# Side-chain replacements in an antibody Fv designed against ThiS

An arginine stood out at this site on ThiS, a thiamine biosynthesis protein from Pseudomonadota. It sat on a helix, where both chains of the starting antibody met it with acidic and aromatic side chains.

The target sequence was: MPRIAFTTHLEALGPVDPTPYAARTVDELLKAVAADYPRITAYVLDDQRRVRKHIAIFVDDVMQPRETALATLLDDDSEVYVMQALSGG

The starting Fv was: VH: QVQLVQSGAEVKKPGASVKVSCKGSGYTFSKFFMHWVRQAPGQRLEWIGEILPELGDPYYNQKFKGRVTLTVDISASTAYMELSSLRSEDTAVYYCARGGPNEDNKGTPAVWGQGTLVTVSS VL: DVVMTQSPLSLPVTPGEPASISCRSSQSLQGRNGLNLLNWYLQKPGQSPQLLIYGASNRASGVPDRFSGSGSGTDFTLKISRVEAEDVGVYYCMQTFDYPDTFGQGTKVEIK

Backbone model:
Amino acid sequence: MPRIAFTTHLEALGPVDPTPYAARTVDELLKAVAADYPRITAYVLDDQRRVRKHIAIFVDDVMQPRETALATLLDDDSEVYVMQALSGG
Amino acid sequence: QVQLVQSGAEVKKPGASVKVSCKGSGYTFSKFFMHWVRQAPGQRLEWIGEILPELGDPYYNQKFKGRVTLTVDISASTAYMELSSLRSEDTAVYYCARGGPNEDNKGTPAVWGQGTLVTVSS
Amino acid sequence: DVVMTQSPLSLPVTPGEPASISCRSSQSLQGRNGLNLLNWYLQKPGQSPQLLIYGASNRASGVPDRFSGSGSGTDFTLKISRVEAEDVGVYYCMQTFDYPDTFGQGTKVEIK
Repeated sequence: MPRIAFTTHLEALGPVDPTPYAARTVDELLKAVAADYPRITAYVLDDQRRVRKHIAIFVDDVMQPRETALATLLDDDSEVYVMQALSGG
Repeated sequence: QVQLVQSGAEVKKPGASVKVSCKGSGYTFSKFFMHWVRQAPGQRLEWIGEILPELGDPYYNQKFKGRVTLTVDISASTAYMELSSLRSEDTAVYYCARGGPNEDNKGTPAVWGQGTLVTVSS
Repeated sequence: DVVMTQSPLSLPVTPGEPASISCRSSQSLQGRNGLNLLNWYLQKPGQSPQLLIYGASNRASGVPDRFSGSGSGTDFTLKISRVEAEDVGVYYCMQTFDYPDTFGQGTKVEIK
């Protein structure tokens, strides 16, 4: 099963320790996580179900574009990380 | 010990605004949700919205969207609720409540402030 | 919005006797993992609400073991195994499954 972790800055939203969930896409993964952590959807996705600008999702260390992140395919070895996007700086 | 201390009672006229403060202590302010809930006389508790200070983004009950603004000042460990265009039916006790740990309570209201009475009268 | 319905709305009790409060939701509060996102609060006279039960059945820290929560899906119960005078007040259930968070009407427990 793919595994997901949130950075410690986002520990109020989701698991900080890598946690396995049955999912074939990032979208399915986030829905499965939301069953355990009900607030994640409101704070990770906007009202059009795109990743919010201040959030970044990484799959196997590759940052996913906001517009297509939810459609990213996952396999049993996939490691998904959720963190704050670096602000402009 | 976790403690939330709210600002004092307010008396307002219809059409005015009110800003209630909620100062947290005994925990890392930025890492926990802050909820706002009100209770009109003889009525049930009503959830207004929440804010996660780490992200600074609020989420509002749509009933109040456009009239309510939730903000935080992390350096002061203080959350604020501002309600505008006040009406007599906004007369209520307004509570802040810190969310519990995500592992246990899933960030839902756990520790409550003492409440702030807001009276709106013509 | 998810509608929460409590019964009874008024519950006169004799100290030392058990009490039971029902909470019903207009939709299931149970997630895919079986977790029920339902809390119970007590608001004692003149006080702020205090958390009693989270996740339908977990006692909050410092809550006496005479309080227990049960139920799943749409039907939930708070039980007090032996009512004490300090238990008077209004009990609320609250759901956190779907925004906005919503509360029941409250159940006023008072000594008879």

All structures and outcomes here were computed, and none was measured. Numbering runs sequentially along each chain. Antibody residues are marked heavy or light, and all others belong to the target. Each variant was built on the template, the best design so far, initially the starting Fv.

Variant 1. Heavy Pro58→Val ranked far worse. This CDR-H2 proline only grazed Tyr43, and the variant could not be placed reliably. So slight a contact hardly explained the loss; perhaps the proline shaped the loop.

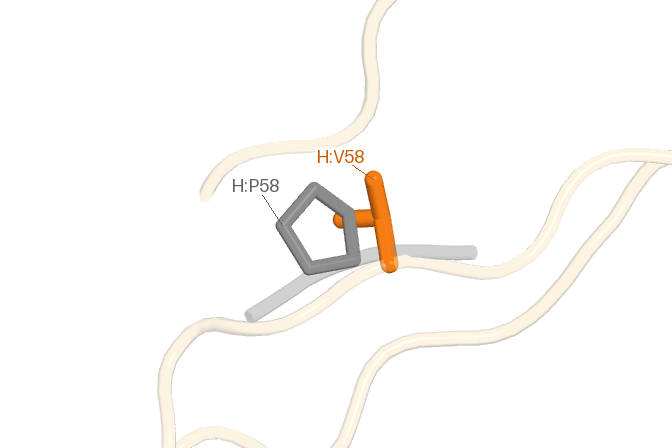
Heavy Pro58→Val, old side chain gray and new orange, with no target residue (blue in other close-ups) near enough to draw. These views use one predicted model apiece and draw its polar contacts as dashes; the discussion ignores those that don't recur across predictions.

Variant 2. Light Gly31→Gln was predicted to weaken binding. The CDR-L1 glycine had brushed Ala35, and no dependable binding arrangement emerged with glutamine. A long side chain may have fitted poorly there.

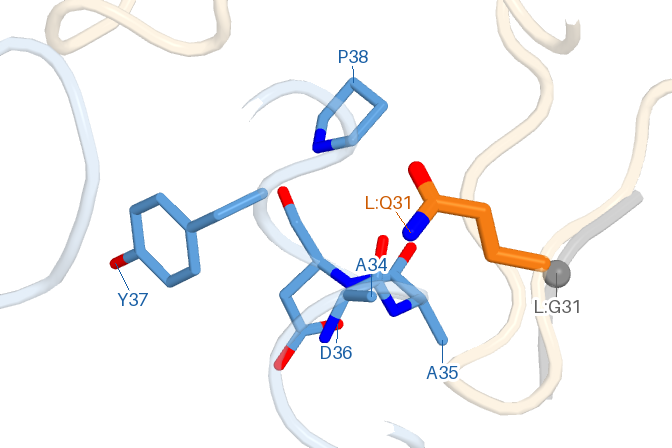
Light Gly31→Gln, laid onto the template's pose beside target Ala35, Asp36 and Pro38.

Variant 3. Heavy Phe33→Ala was predicted to be strongly deleterious. From CDR-H1, the ring had rested against Ala12, Leu13, Arg39 and Tyr43, spanning two helical stretches. The alanine variant had no convincing placement, presumably because a methyl group could not fill that space.

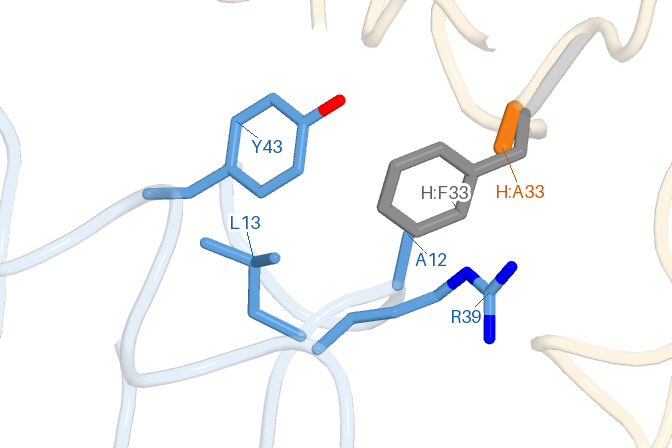
Heavy Phe33→Ala, laid onto the template's pose among target Ala12, Leu13, Arg39 and Tyr43.

Variant 4. Heavy Asp57→Gln ranked better and became the template. The CDR-H2 aspartate had formed a salt bridge with Arg52. Glutamine lay against that arginine instead, kept the Tyr43 contact and the hydrogen bond to His54, and added one to the Ala42 backbone. Its longer reach and hydrogen-donating amide apparently outweighed losing both the salt bridge and heavy Leu55's contact with Tyr43.

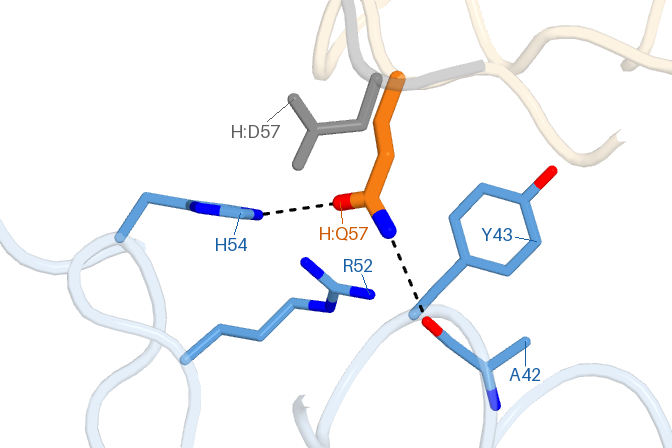
Heavy Asp57→Gln with target Ala42, Tyr43, Arg52 and His54.

Variant 5. Heavy Phe33→Ala, repeated on the new template, again ranked far worse. Without the ring against Ala12, Leu13, Arg39 and Tyr43, the complex was once more uncertain. Heavy Gln57 evidently could not compensate.

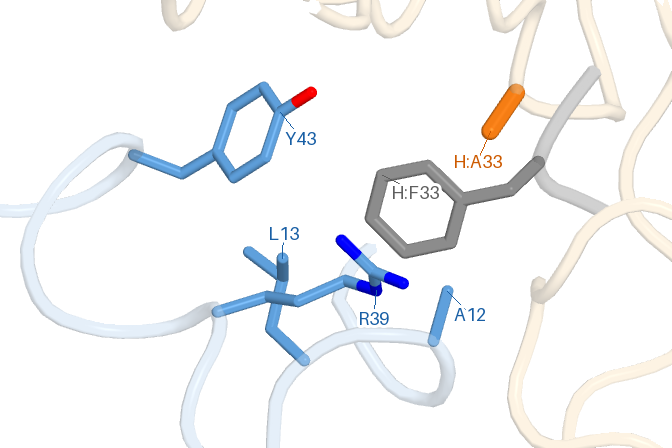
Heavy Phe33→Ala with target Ala12, Leu13, Arg39 and Tyr43.

Variant 6. Heavy Glu54→Leu was predicted to be neutral, and the template stayed. Leucine preserved this CDR-H2 position's packing against His9 but gave up the hydrogen bond to it, suggesting that the bond contributed little.

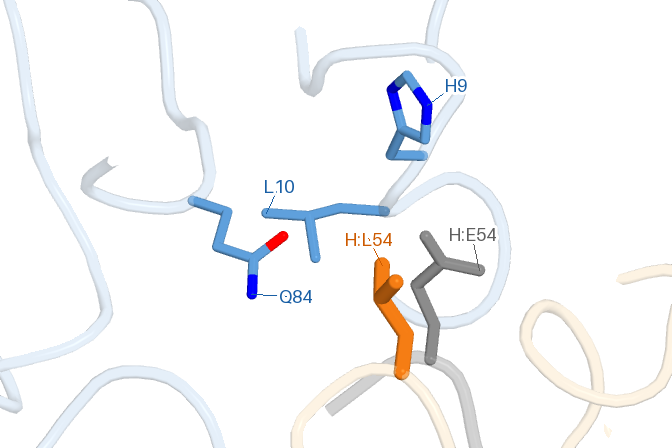
Heavy Glu54→Leu with target His9, Leu10 and Gln84.

Variant 7. Light Asn33→Glu was predicted to weaken binding sharply. The CDR-L1 asparagine had nestled against Asp36, with a backbone hydrogen bond between them. Glutamate put a negative charge beside that aspartate, making repulsion the likely cause. Elsewhere, heavy Asn102 let go of Glu11 and Ala12, while heavy Glu103 reached Tyr37 and heavy Leu55 regained Tyr43.

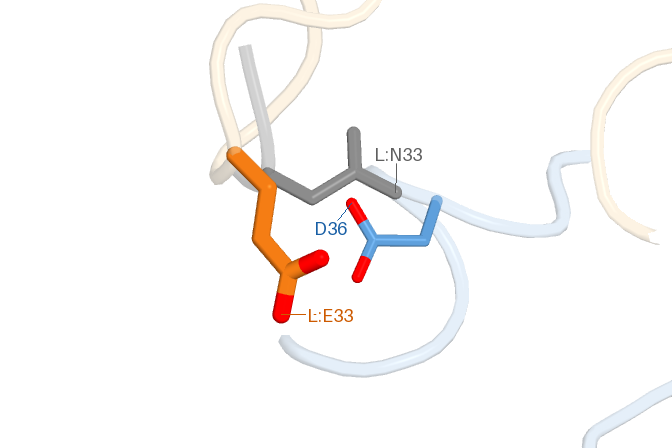
Light Asn33→Glu beside target Asp36.

Variant 8. With heavy Leu55→Phe, the design ranked far worse. The CDR-H2 leucine had fitted against Leu10 and Gln84, whereas phenylalanine yielded no trustworthy complex. Both are hydrophobic, so the ring's size or shape was probably the difficulty.

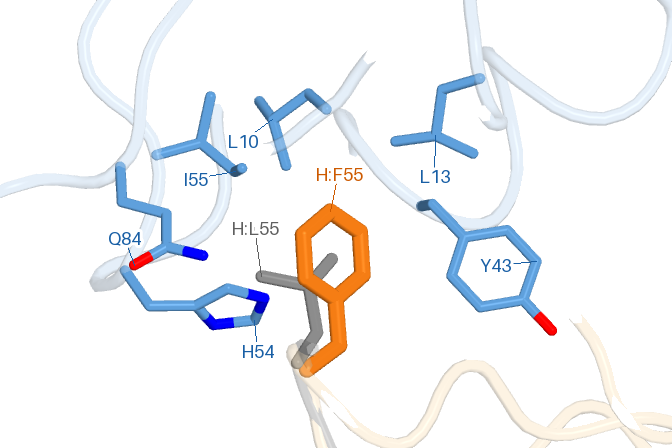
Heavy Leu55→Phe, laid onto the template's pose near target Leu10, Tyr43, Ile55 and Gln84.

Variant 9. Light Leu35→Arg was predicted to be beneficial and was carried forward. Leucine had made no consistent target contact, but arginine reached from CDR-L1 to hydrogen-bond with the Asp36 backbone. Its positive charge plausibly suited that acidic spot too. Meanwhile, heavy Asn102 released Glu11 and Ala12, heavy Lys106 bonded to the Glu11 backbone, heavy Glu103 bonded to Tyr37, and heavy Leu55 met Tyr43.

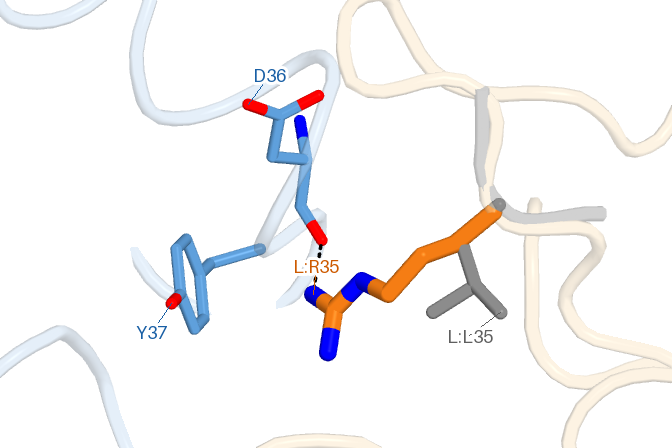
Light Leu35→Arg with target Asp36 and Tyr37.

Variant 10. Heavy Leu55→Arg was strongly deleterious in the prediction. By now the leucine was surrounded by Leu10, Tyr43, His54, Ile55 and Gln84, and the arginine variant could not be positioned with confidence. Like phenylalanine, arginine was probably too large, and it also brought charge to a largely nonpolar patch.

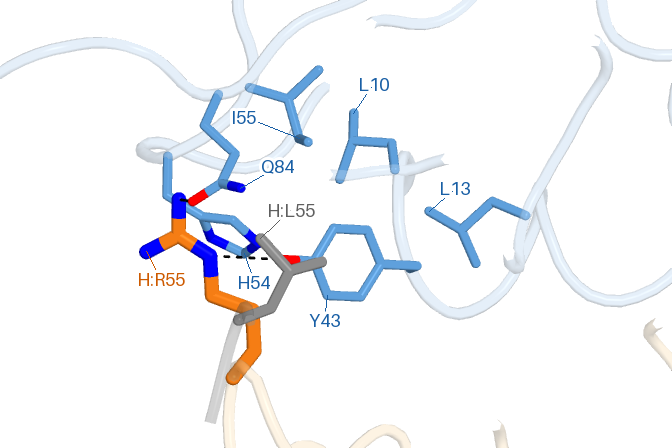
Heavy Leu55→Arg among target Leu10, Tyr43, His54, Ile55 and Gln84.

Variant 11. Heavy Pro58→Ile ranked worse. Proline's faint touch on Tyr43 gave way to no lasting contact. Heavy Phe33 lost Ala12 and Tyr43, and heavy Glu50 lost its hydrogen bond to Tyr43, although heavy Leu55 and heavy Gln57 gained contacts. Together with the valine result, this suggested that proline helped position the surrounding residues.

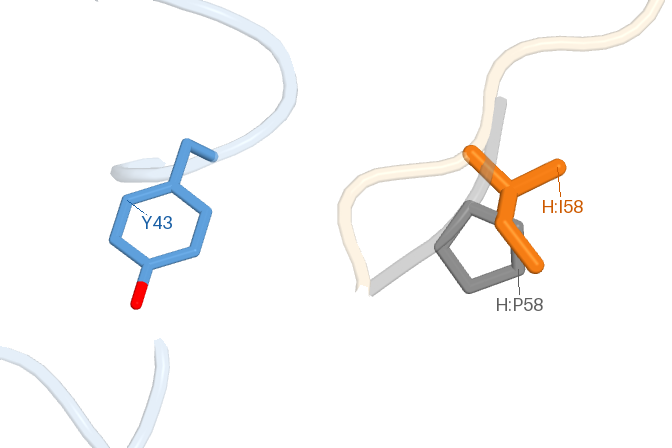
Heavy Pro58→Ile near target Tyr43.

Variant 12. Light Thr96→Glu was predicted to be deleterious. In CDR-L3, a backbone hydrogen bond with Arg39 was exchanged for a salt bridge, and heavy Lys106 lost its bond to Glu11. Why would a salt bridge not help? Arg39 already had heavy Glu50 and light Asp101 as partners, so another acid may have crowded like charges together.

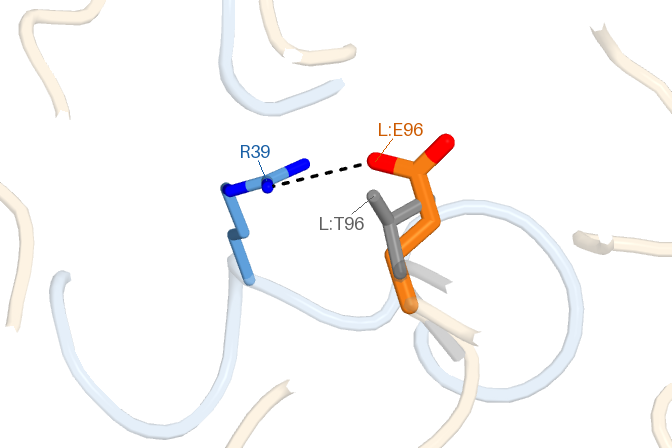
Light Thr96→Glu beside target Arg39.

Variant 13. Heavy Gly107→Thr was predicted to strengthen binding and entered the template. The CDR-H3 glycine had scarcely reached Arg39, whereas threonine pressed against it. Light Tyr99 gained a hydrogen bond to the same arginine, while heavy Lys106 lost its bond to Glu11. Filling the space beside Arg39 seemed to be the benefit.

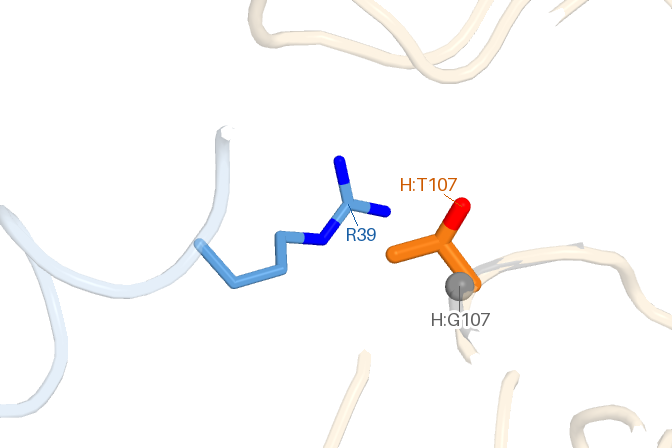
Heavy Gly107→Thr beside target Arg39.

Variant 14. Heavy Glu103→Met, light Gly31→Ala and light Asn33→Gln together ranked far worse. The CDR-H3 methionine lay against Asp36 and Tyr37 but lacked glutamate's hydrogen bond to the tyrosine. Alanine merely skimmed Ala35, and glutamine shifted onto Ala35, abandoning asparagine's packing and backbone hydrogen bond with Asp36. New contacts from heavy Lys106 and heavy Thr107 did not compensate. The lost bonds may have mattered, but no single replacement could be blamed.

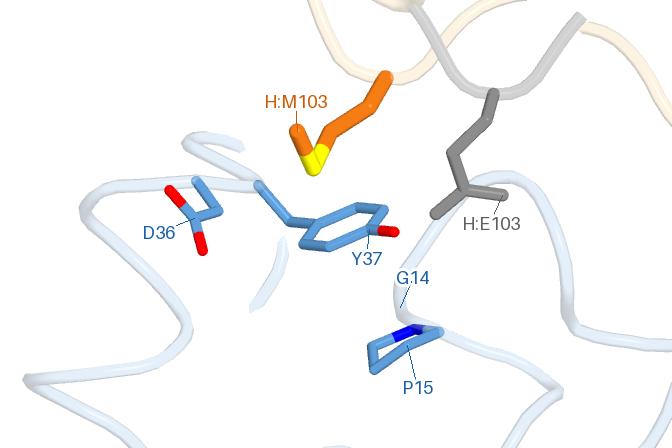
Heavy Glu103→Met with target Gly14, Pro15, Asp36 and Tyr37.

Variant 15. Heavy Glu54→Ala left the ranking essentially unchanged and was not kept. Glutamate had touched His9 and shared a backbone hydrogen bond with Gln84; alanine made only glancing contact with those residues and Leu10. As with leucine, the acidic side chain appeared dispensable.

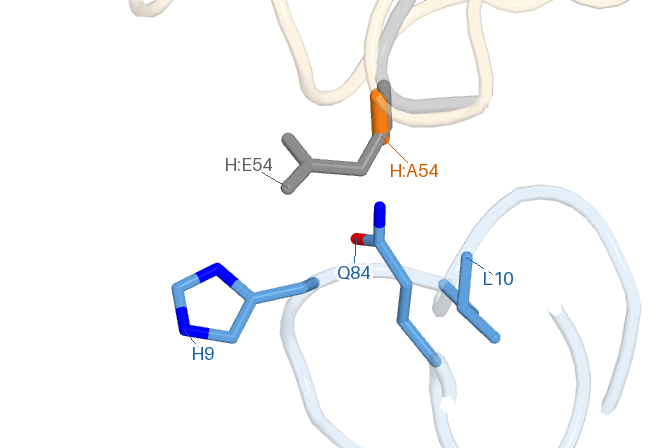
Heavy Glu54→Ala with target His9, Leu10 and Gln84.

Variant 16. Heavy Lys31→Leu, heavy Thr107→Tyr and light Gly31→Thr jointly ranked better, and all were kept. In CDR-H1, leucine settled against His9, where lysine had only brushed Thr8, Glu11 and Ala12. Tyrosine retained the Arg39 contact, extended to Leu13 and Tyr37, and hydrogen-bonded to the Leu13 backbone. Light Thr31, shorter than the glutamine tried earlier, rested on Asp36 and Pro38, while light Arg32 gained a backbone bond with Ala35. In exchange, heavy Phe33 and light Thr96 lost contacts with Arg39, and heavy Tyr59 left Tyr43. The new packing probably helped, though the individual contributions could not be separated.

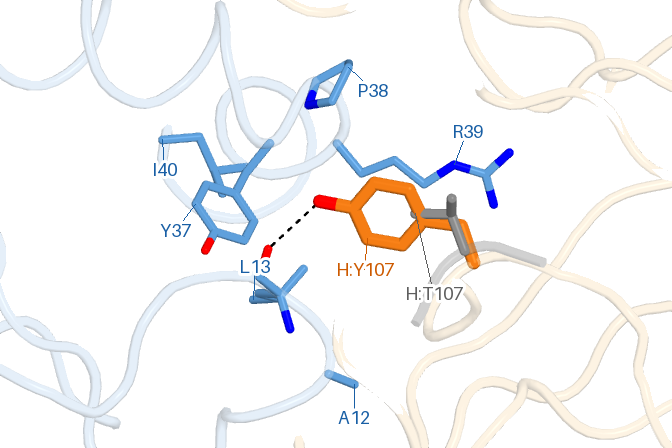
Heavy Thr107→Tyr with target Leu13, Tyr37, Pro38 and Arg39.

That variant was the best overall, ranking far better than the start, with a confidently predicted interface. It carried heavy Lys31→Leu, heavy Asp57→Gln, heavy Gly107→Tyr, light Gly31→Thr and light Leu35→Arg.

Its sequence was: VH: QVQLVQSGAEVKKPGASVKVSCKGSGYTFSLFFMHWVRQAPGQRLEWIGEILPELGQPYYNQKFKGRVTLTVDISASTAYMELSSLRSEDTAVYYCARGGPNEDNKYTPAVWGQGTLVTVSS VL: DVVMTQSPLSLPVTPGEPASISCRSSQSLQTRNGRNLLNWYLQKPGQSPQLLIYGASNRASGVPDRFSGSGSGTDFTLKISRVEAEDVGVYYCMQTFDYPDTFGQGTKVEIK

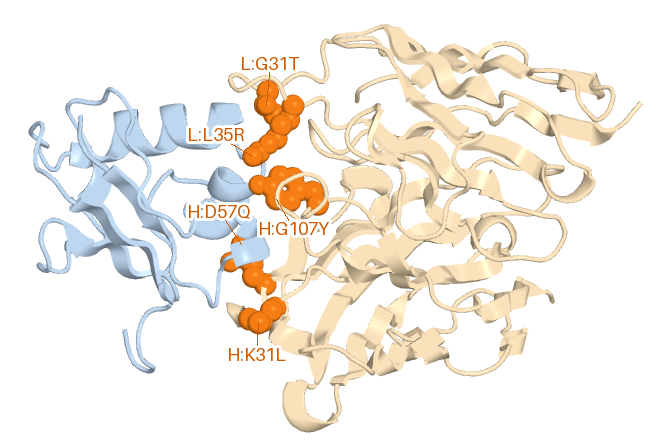
The final complex, with ThiS pale blue, the Fv pale orange and side chains that differ from the start as orange spheres.

So what did this target want? At the hydrophobic center, the predictions favored an aromatic ring at heavy 33 against Ala12, Leu13 and Tyr43, and a leucine at heavy 55 beside Leu10. Nearby, they preferred glutamine at heavy 57, within reach of the Ala42 backbone, and proline at heavy 58. Heavy 54 tolerated change.

Around Arg39, they favored added packing from heavy 107, with threonine alone or tyrosine in combination, alongside the salt bridges from heavy Glu50 and light Asp101, which were never varied. Near Asp36, they favored hydrogen bonding from asparagine at light 33 and arginine at light 35. Leucine at heavy 31 and threonine at light 31 had support only as part of a group.

The replacements to avoid, by these predictions, were those that removed the ring at heavy 33, enlarged heavy 55, exchanged the proline at heavy 58, put glutamine at light 31, or added an acid beside Asp36 or the already paired Arg39.